The starting design is a 125-residue nanobody modelled against a DUF5071 domain-containing protein from an unclassified Mesorhizobium.

Target sequence: MCREWSQMIDAQRLLPRSKRDVDSIPFIIKAGYPAIAPILDELLDWTADSNWPVARPLADFLVTLGHR

Starting binder: QVQLQESGGGLVQAGGSLRLSCTTSGFTVSTYNVSWFRQAPGEEREFVGAILRRSGYTDYADSVEGRFTISRDNAKNTFYLQMNSLKTEDTAVYYCARLSPGGRRISDPNDMDVWGQGTQVTVSS

Every structure and binding verdict here comes from computation, not experiment. Residues are numbered sequentially along each chain, not by an antibody scheme.

The binder sits on an acidic helical stretch of the target and the loops beside it. In CDR2, Leu52 rests against target Asp45, Ala48 and Trp52, while Arg54, Ser55 and Tyr57 cover the target helix between Asp41 and Trp46. In CDR3, residues 104 to 107 meet target Ala48 through Trp52, largely by hydrogen bonds. Binder Asp59 and framework Asp62 form salt bridges with target Lys19 and Arg20, respectively. Each variant is built from, and compared with, the best design so far, called the parent.

Arg105Asn replaces a CDR3 arginine that lies against target Asp49 and Asn51 and forms a salt bridge with the aspartate. This form of the binder is predicted to grip the target about as tightly. Asn105 still touches Asp49 and hydrogen-bonds to target Ser50, which may offset the lost charge pair. The parent stays.

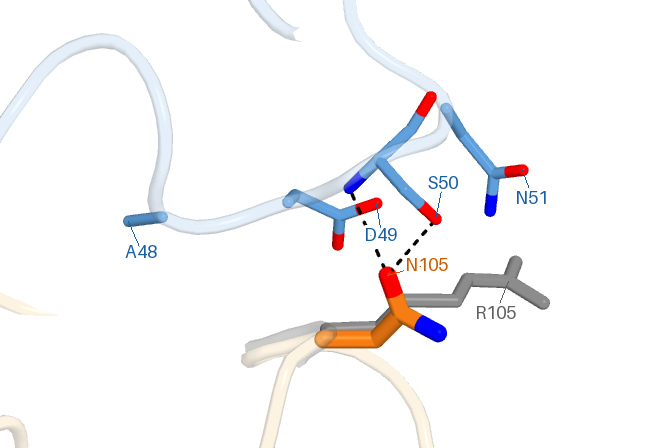
Arg105Asn near target Asp49, Ser50 and Asn51, with the old side chain gray, the new one orange and target residues blue. The close-ups each come from a single predicted structure, whose polar contacts are dashed; the text follows the consensus of the predictions, so the two can differ.

Arg54Thr shortens a CDR2 side chain that runs along target Asp41, Leu44 and Asp45. Checked by computation, it looks like a wash and is not kept. Thr54 touches target Asp41 and Glu42 and hydrogen-bonds to Asp45, so a positive charge seems optional here despite the acidic surroundings.

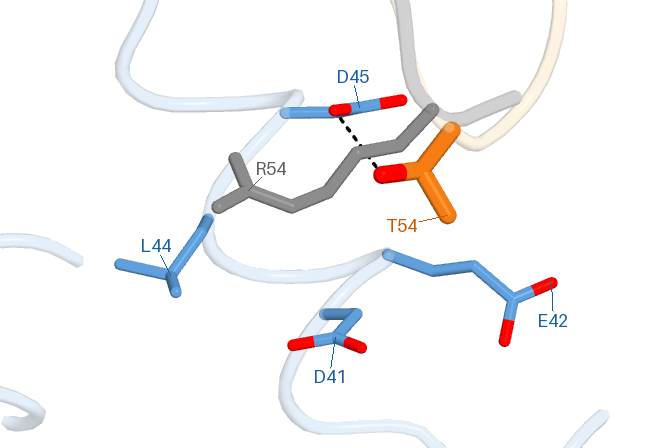
Arg54Thr beside target Asp41, Glu42, Leu44 and Asp45.

Arg54Lys and Tyr57Lys change that same arginine and the CDR2 tyrosine resting on target Trp46. The predicted verdict is an equivalent binder, and the parent stands. Lys54 touches only target Asp45, while Lys57 still meets Trp46, its long carbon chain perhaps standing in for the ring.

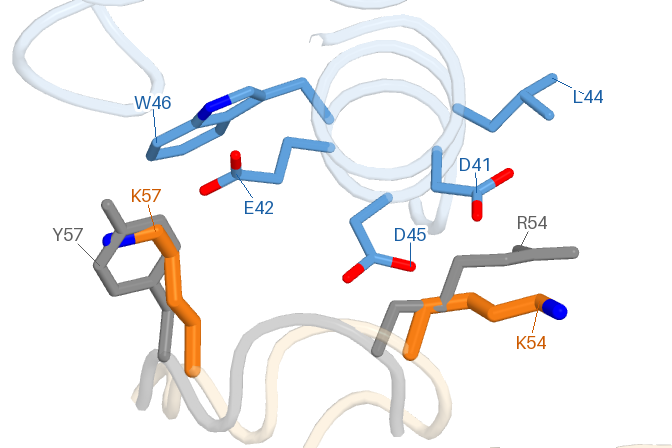
Arg54Lys and Tyr57Lys near target Asp41, Asp45 and Trp46.

Arg54His comes with Ile106Pro, which replaces a CDR3 residue that contacts target Ala48, Asp49 and Trp52 and bonds through its backbone to the first two. For this variant, predicted binding strength shrinks, and both swaps are dropped. No reliable pose emerges. Proline lacks a backbone NH and could disrupt those bonds, but the histidine may share the blame.

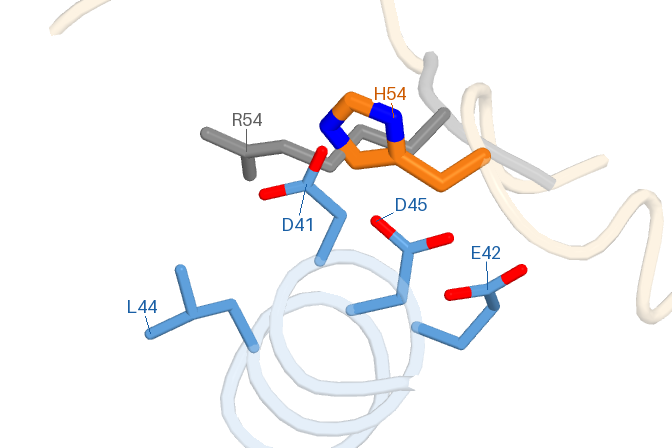
Arg54His with target Asp41, Glu42, Leu44 and Asp45.

Gly56Ala and Arg104Ile alter a CDR2 glycine that grazes target Asp45 and a CDR3 arginine whose backbone pairs with that of target Ser50. This form is expected to hold on about as tightly and is not adopted. Ala56 makes no lasting contact, and Ile104 keeps the backbone bond, suggesting that the side chain at 104 matters little. Nearby, binder Arg105 trades its salt bridge for a hydrogen bond to Ser50.

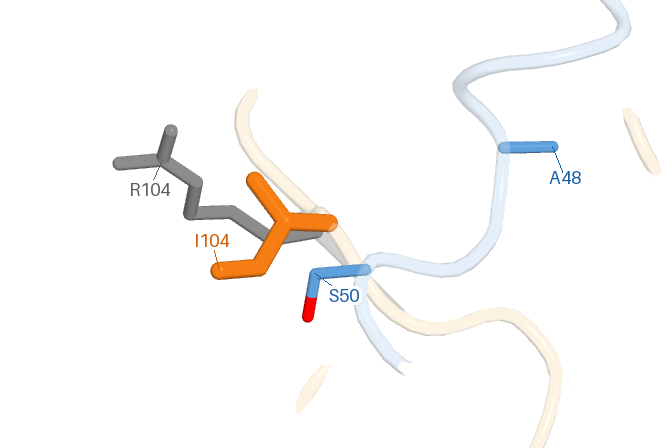
Arg104Ile beside target Ala48 and Ser50.

Ile106Leu moves the branch point of the side chain that meets target Ala48, Asp49 and Trp52. In the prediction it looks like an upgrade, and it becomes the parent. Leu106 keeps those neighbours but loses the backbone bond to Ala48. CDR2 also shifts: Arg53 gains a salt bridge with target Asp45, Leu52 moves from Asp45 to target Trp46, and Ser55 loses its backbone bond to Asp45. The gain may come from this reseating, since the contacts at 106 alone do not explain it.

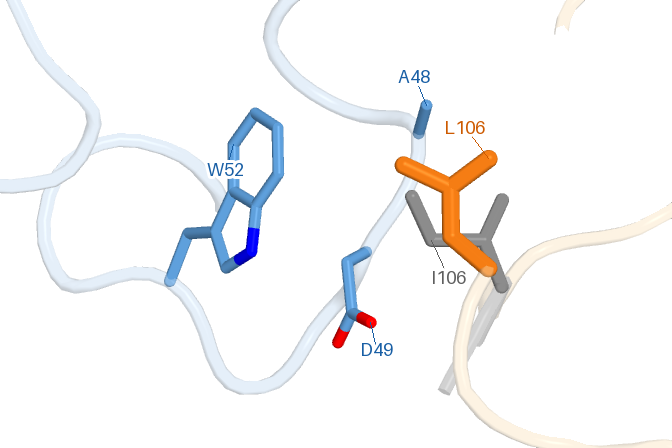
Ile106Leu with target Ala48, Asp49 and Trp52.

Arg53His and Asp59Ile replace the CDR2 salt-bridge partners of target Asp45 and Lys19; Asp59 also touches and hydrogen-bonds to target Trp52. The computed verdict is a severely impaired binder, so the parent remains. The variant cannot be placed with confidence. Losing the charge pairs is a plausible cause, though the two effects cannot be separated.

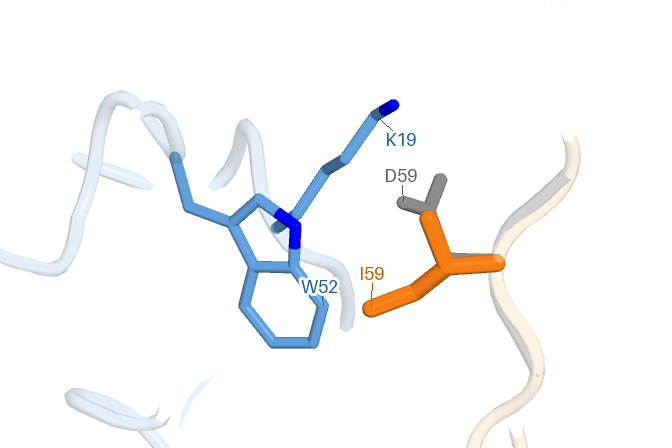
Asp59Ile near target Lys19 and Trp52, with the variant laid onto the parent's pose.

Ser55Gly removes a CDR2 side chain that, in this parent, only brushes target Glu42 and Trp46. Modelled binding weakens, and the swap is set aside. The pose is uncertain, and such light contacts do not explain the loss; added loop flexibility may be costly in this particular parent.

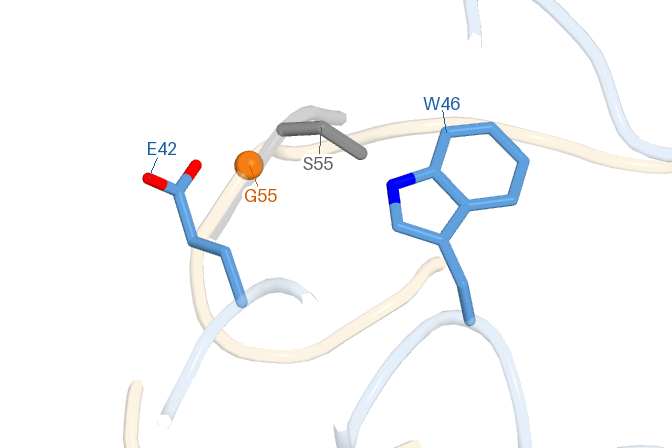
Ser55Gly near target Glu42 and Trp46.

Leu52Phe, Arg105Tyr and Leu106Thr change both loops. Leu52 touches target Trp46 and Trp52, Arg105 hydrogen-bonds to target Ala48 and Ser50, and Leu106 meets target Ala48, Asp49 and Trp52. This form is predicted to grip far less tightly and is discarded. With no dependable pose, one can only suspect that enlarging one leucine and making the other small and polar spoils the fit around Trp52.

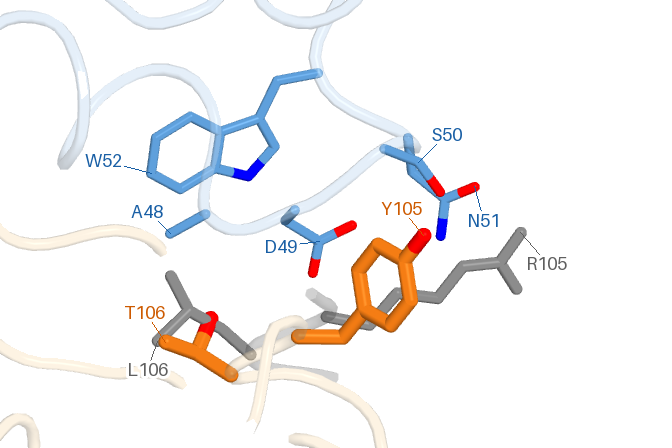
Arg105Tyr and Leu106Thr beside target Ala48 through Trp52.

Leu99Ala, Leu106Ile and Asp111Ser all lie in CDR3, where Leu99 grazes target Ala48, Leu106 sits against target Trp52 and its neighbours, and Asp111 has no regular partner. The computed result looks like a wash, leaving the parent in place. Ile106 regains its backbone bond to Ala48, while Ala99 and Ser111 make no steady contact. Leucine's earlier edge over isoleucine may depend on context or be offset by the other swaps.

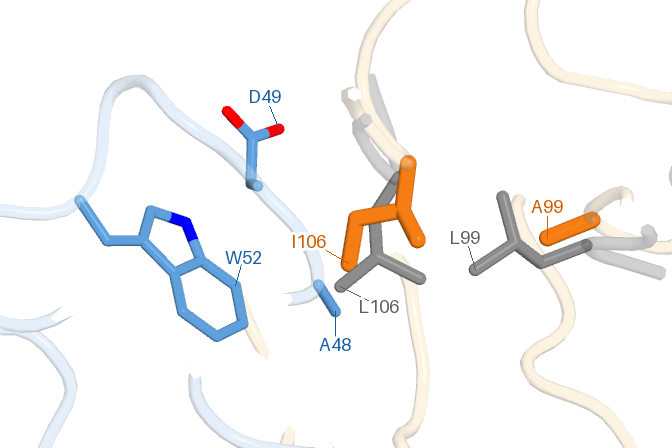
Leu106Ile and Leu99Ala near target Ala48, Asp49 and Trp52.

Leu99Asp, Arg105His and Leu106Ile revisit those two leucines, along with the arginine bonded to target Ala48 and Ser50. The predicted verdict is a much poorer binder, and none is retained. No trustworthy pose is found. Since Ile106 is tolerated elsewhere, suspicion falls on the histidine or on the new negative charge near an acidic surface.

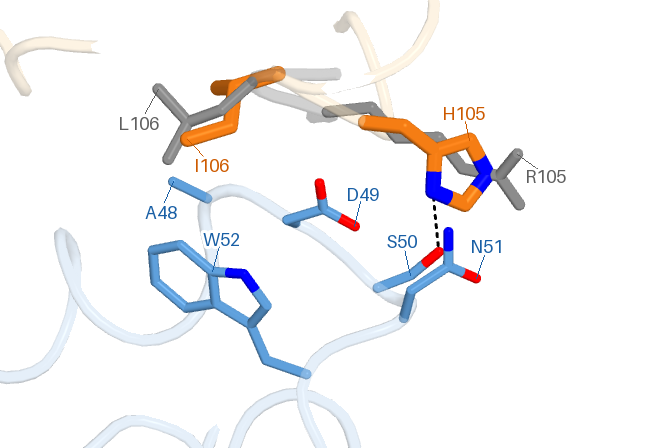
Leu106Ile and Arg105His beside target Ala48 through Trp52.

Tyr57Gln, Arg104Asn and Arg105Ser introduce smaller polar residues. In this parent, Tyr57 spans target Ser18, Lys19, Trp46 and Trp52, both arginines bond to target Ser50, and Arg105 also bonds to Ala48. Predicted binding strength grows, and all three swaps carry forward. Gln57 touches target Glu42 and hydrogen-bonds to Trp46, Asn104 adds backbone bonding to Ser50, and Ser105 bonds to target Asp49. Binder Arg53 loses its salt bridge with target Asp45 as the Arg54 backbone engages that residue. Smaller side chains may let the loops seat better, but no single swap can be credited.

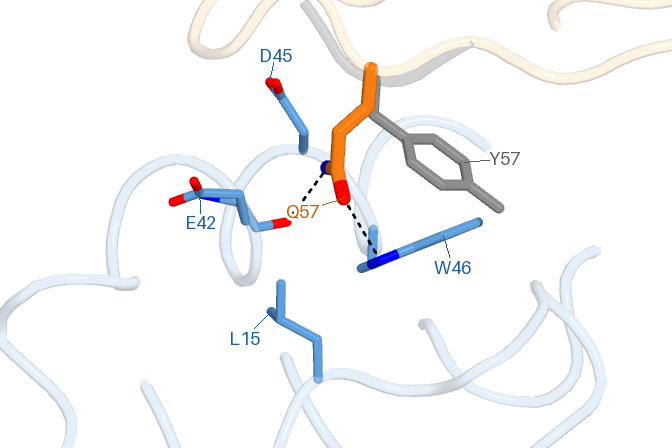
Tyr57Gln near target Glu42, Asp45 and Trp46, with the old binder laid onto the new pose.

Gln57Thr shortens the residue on target Glu42 and Trp46, while Asn104Arg restores arginine opposite target Ser50. This form is modelled as gripping more tightly and becomes the parent. Thr57 lies against target Asp45 and Trp46, and binder Leu52 regains target Ala48. Arg104 makes the same backbone bonds as the asparagine, which hints at a better CDR2 fit without isolating either swap.

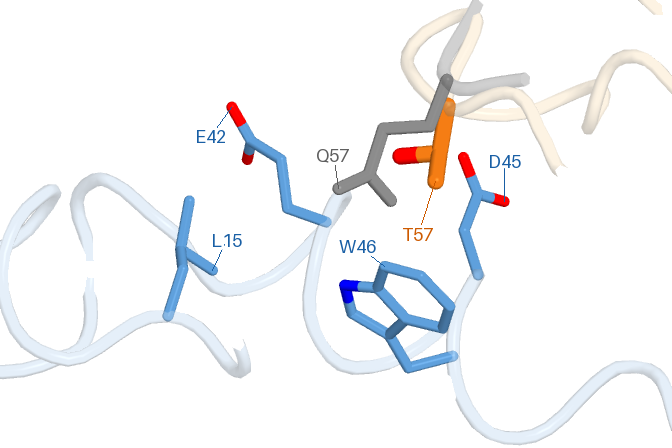
Gln57Thr near target Glu42, Asp45 and Trp46.

Leu52Asn and Ser55His replace the leucine on target Asp45, Ala48 and Trp52 and the serine that now touches target Asp41 and Glu42 and hydrogen-bonds to Asp45. The computed verdict is a greatly weakened binder, and the parent holds. The binding geometry is unresolved. Asparagine probably suits the nonpolar patch poorly, and histidine may crowd the helix.

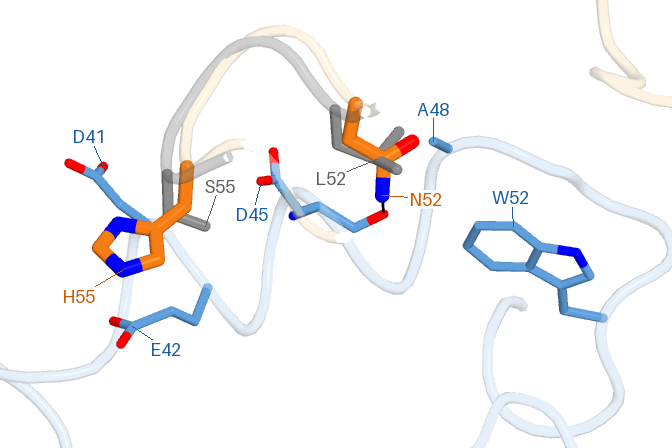
Ser55His and Leu52Asn with target Glu42, Asp45, Ala48 and Trp52.

Leu52Arg, Arg54Tyr and Leu106Thr alter that same leucine, the arginine along target Asp41, Leu44 and Asp45, and the leucine on target Asp49 and Trp52. Expected binding strength falls sharply, so the swaps are rejected. Again there is no convincing pose. Both leucines beside Trp52 become polar, a likely cost, although the tyrosine could also contribute.

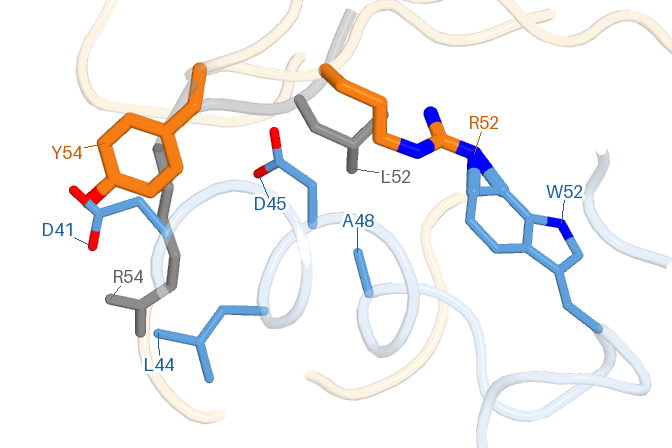
Leu52Arg and Arg54Tyr with target Asp41, Leu44, Asp45 and Trp52.

Leu52Pro, Ser55Arg and Arg104Thr change the leucine reaching target Trp52, the serine bonded to target Asp45 and the arginine paired with target Ser50. This form is predicted to grip far more loosely and is not kept. Pro52 retains target Asp45 and Ala48 but loses Trp52, Arg55 gains a salt bridge with target Glu42, and Thr104 preserves the backbone bonds. The lost tryptophan contact is a likely cause, and the new charge pair does not rescue the variant.

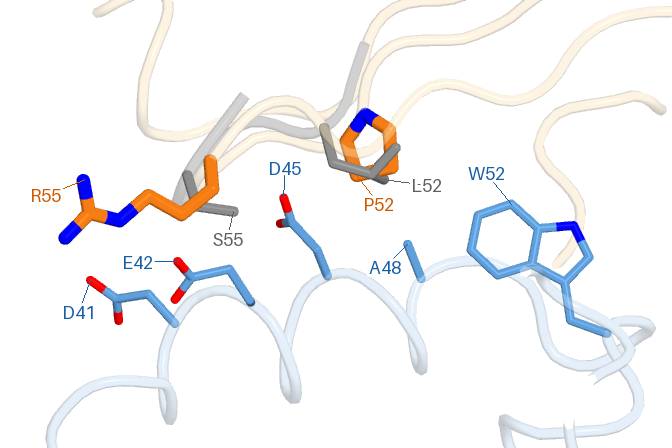
Ser55Arg and Leu52Pro with target Glu42, Asp45, Ala48 and Trp52.

Ser55Gly returns, paired with Asp111Asn. Here Ser55 touches target Asp41 and Glu42 and bonds to Asp45, while Asp111 has no stable contact. The prediction looks like an upgrade, and both swaps are kept. The backbones of binder Gly56 and Thr57 now join those of Arg54 and Gly55 in bonding to target Asp45. Glycine may help the loop curl around the carboxylate in this parent, unlike in the earlier one bearing Tyr57. Asn111 still has no steady partner, but removing a negative charge could also help against an acidic site.

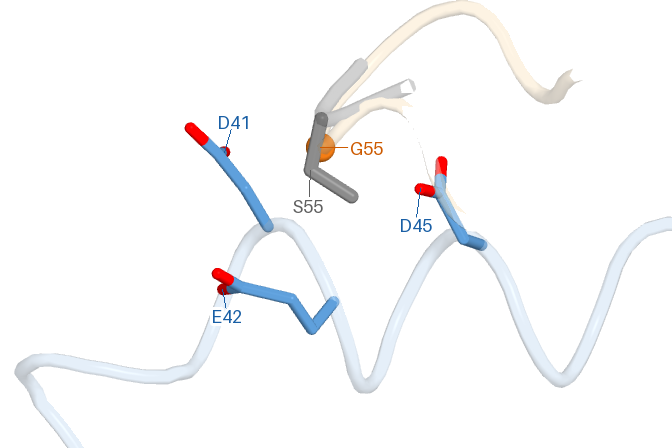
Ser55Gly beside target Asp41, Glu42 and Asp45.

This variant is the best overall, with a confidently modelled interface and predicted binding far better than the start. It carries Ser55Gly, Tyr57Thr, Arg105Ser, Ile106Leu and Asp111Asn.

Final binder: QVQLQESGGGLVQAGGSLRLSCTTSGFTVSTYNVSWFRQAPGEEREFVGAILRRGGTTDYADSVEGRFTISRDNAKNTFYLQMNSLKTEDTAVYYCARLSPGGRSLSDPNNMDVWGQGTQVTVSS

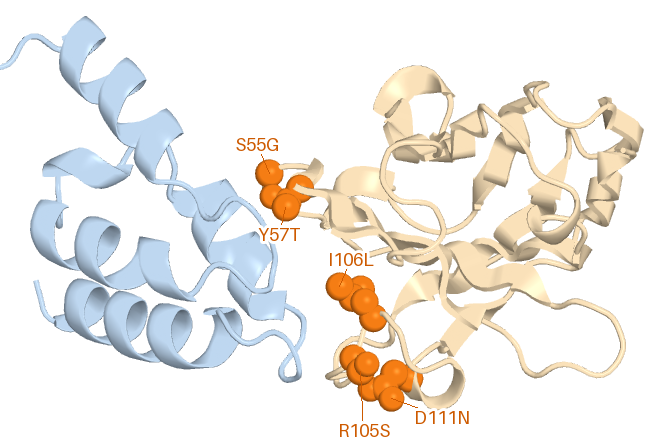
The final complex, with the target pale blue, the binder pale orange and side chains that differ from the start as orange spheres.

Against this target, the predictions favor leucines at binder positions 52 and 106 beside target Trp52, and a CDR2 backbone from 54 to 57 that cups target Asp45. Threonine suits 57, while glycine at 55 is favored only in the later sequence context. In CDR3, the backbones of 104 and 106 bond to target Ser50 and Asp49; several side chains serve at 104, and a small polar one suffices at 105. Binder Asp59 and Asp62 are worth keeping opposite target Lys19 and Arg20, although neither is tested alone.

The predictions disfavor every variant that replaces Leu52, puts proline or threonine at 106, places a bulky residue at 55, or removes the charges at 53 and 59 together, though all of these warnings come from combined swaps. Acidic as the site is, they favor close backbone fit and nonpolar cover for its Trp52 over simply adding positive charge.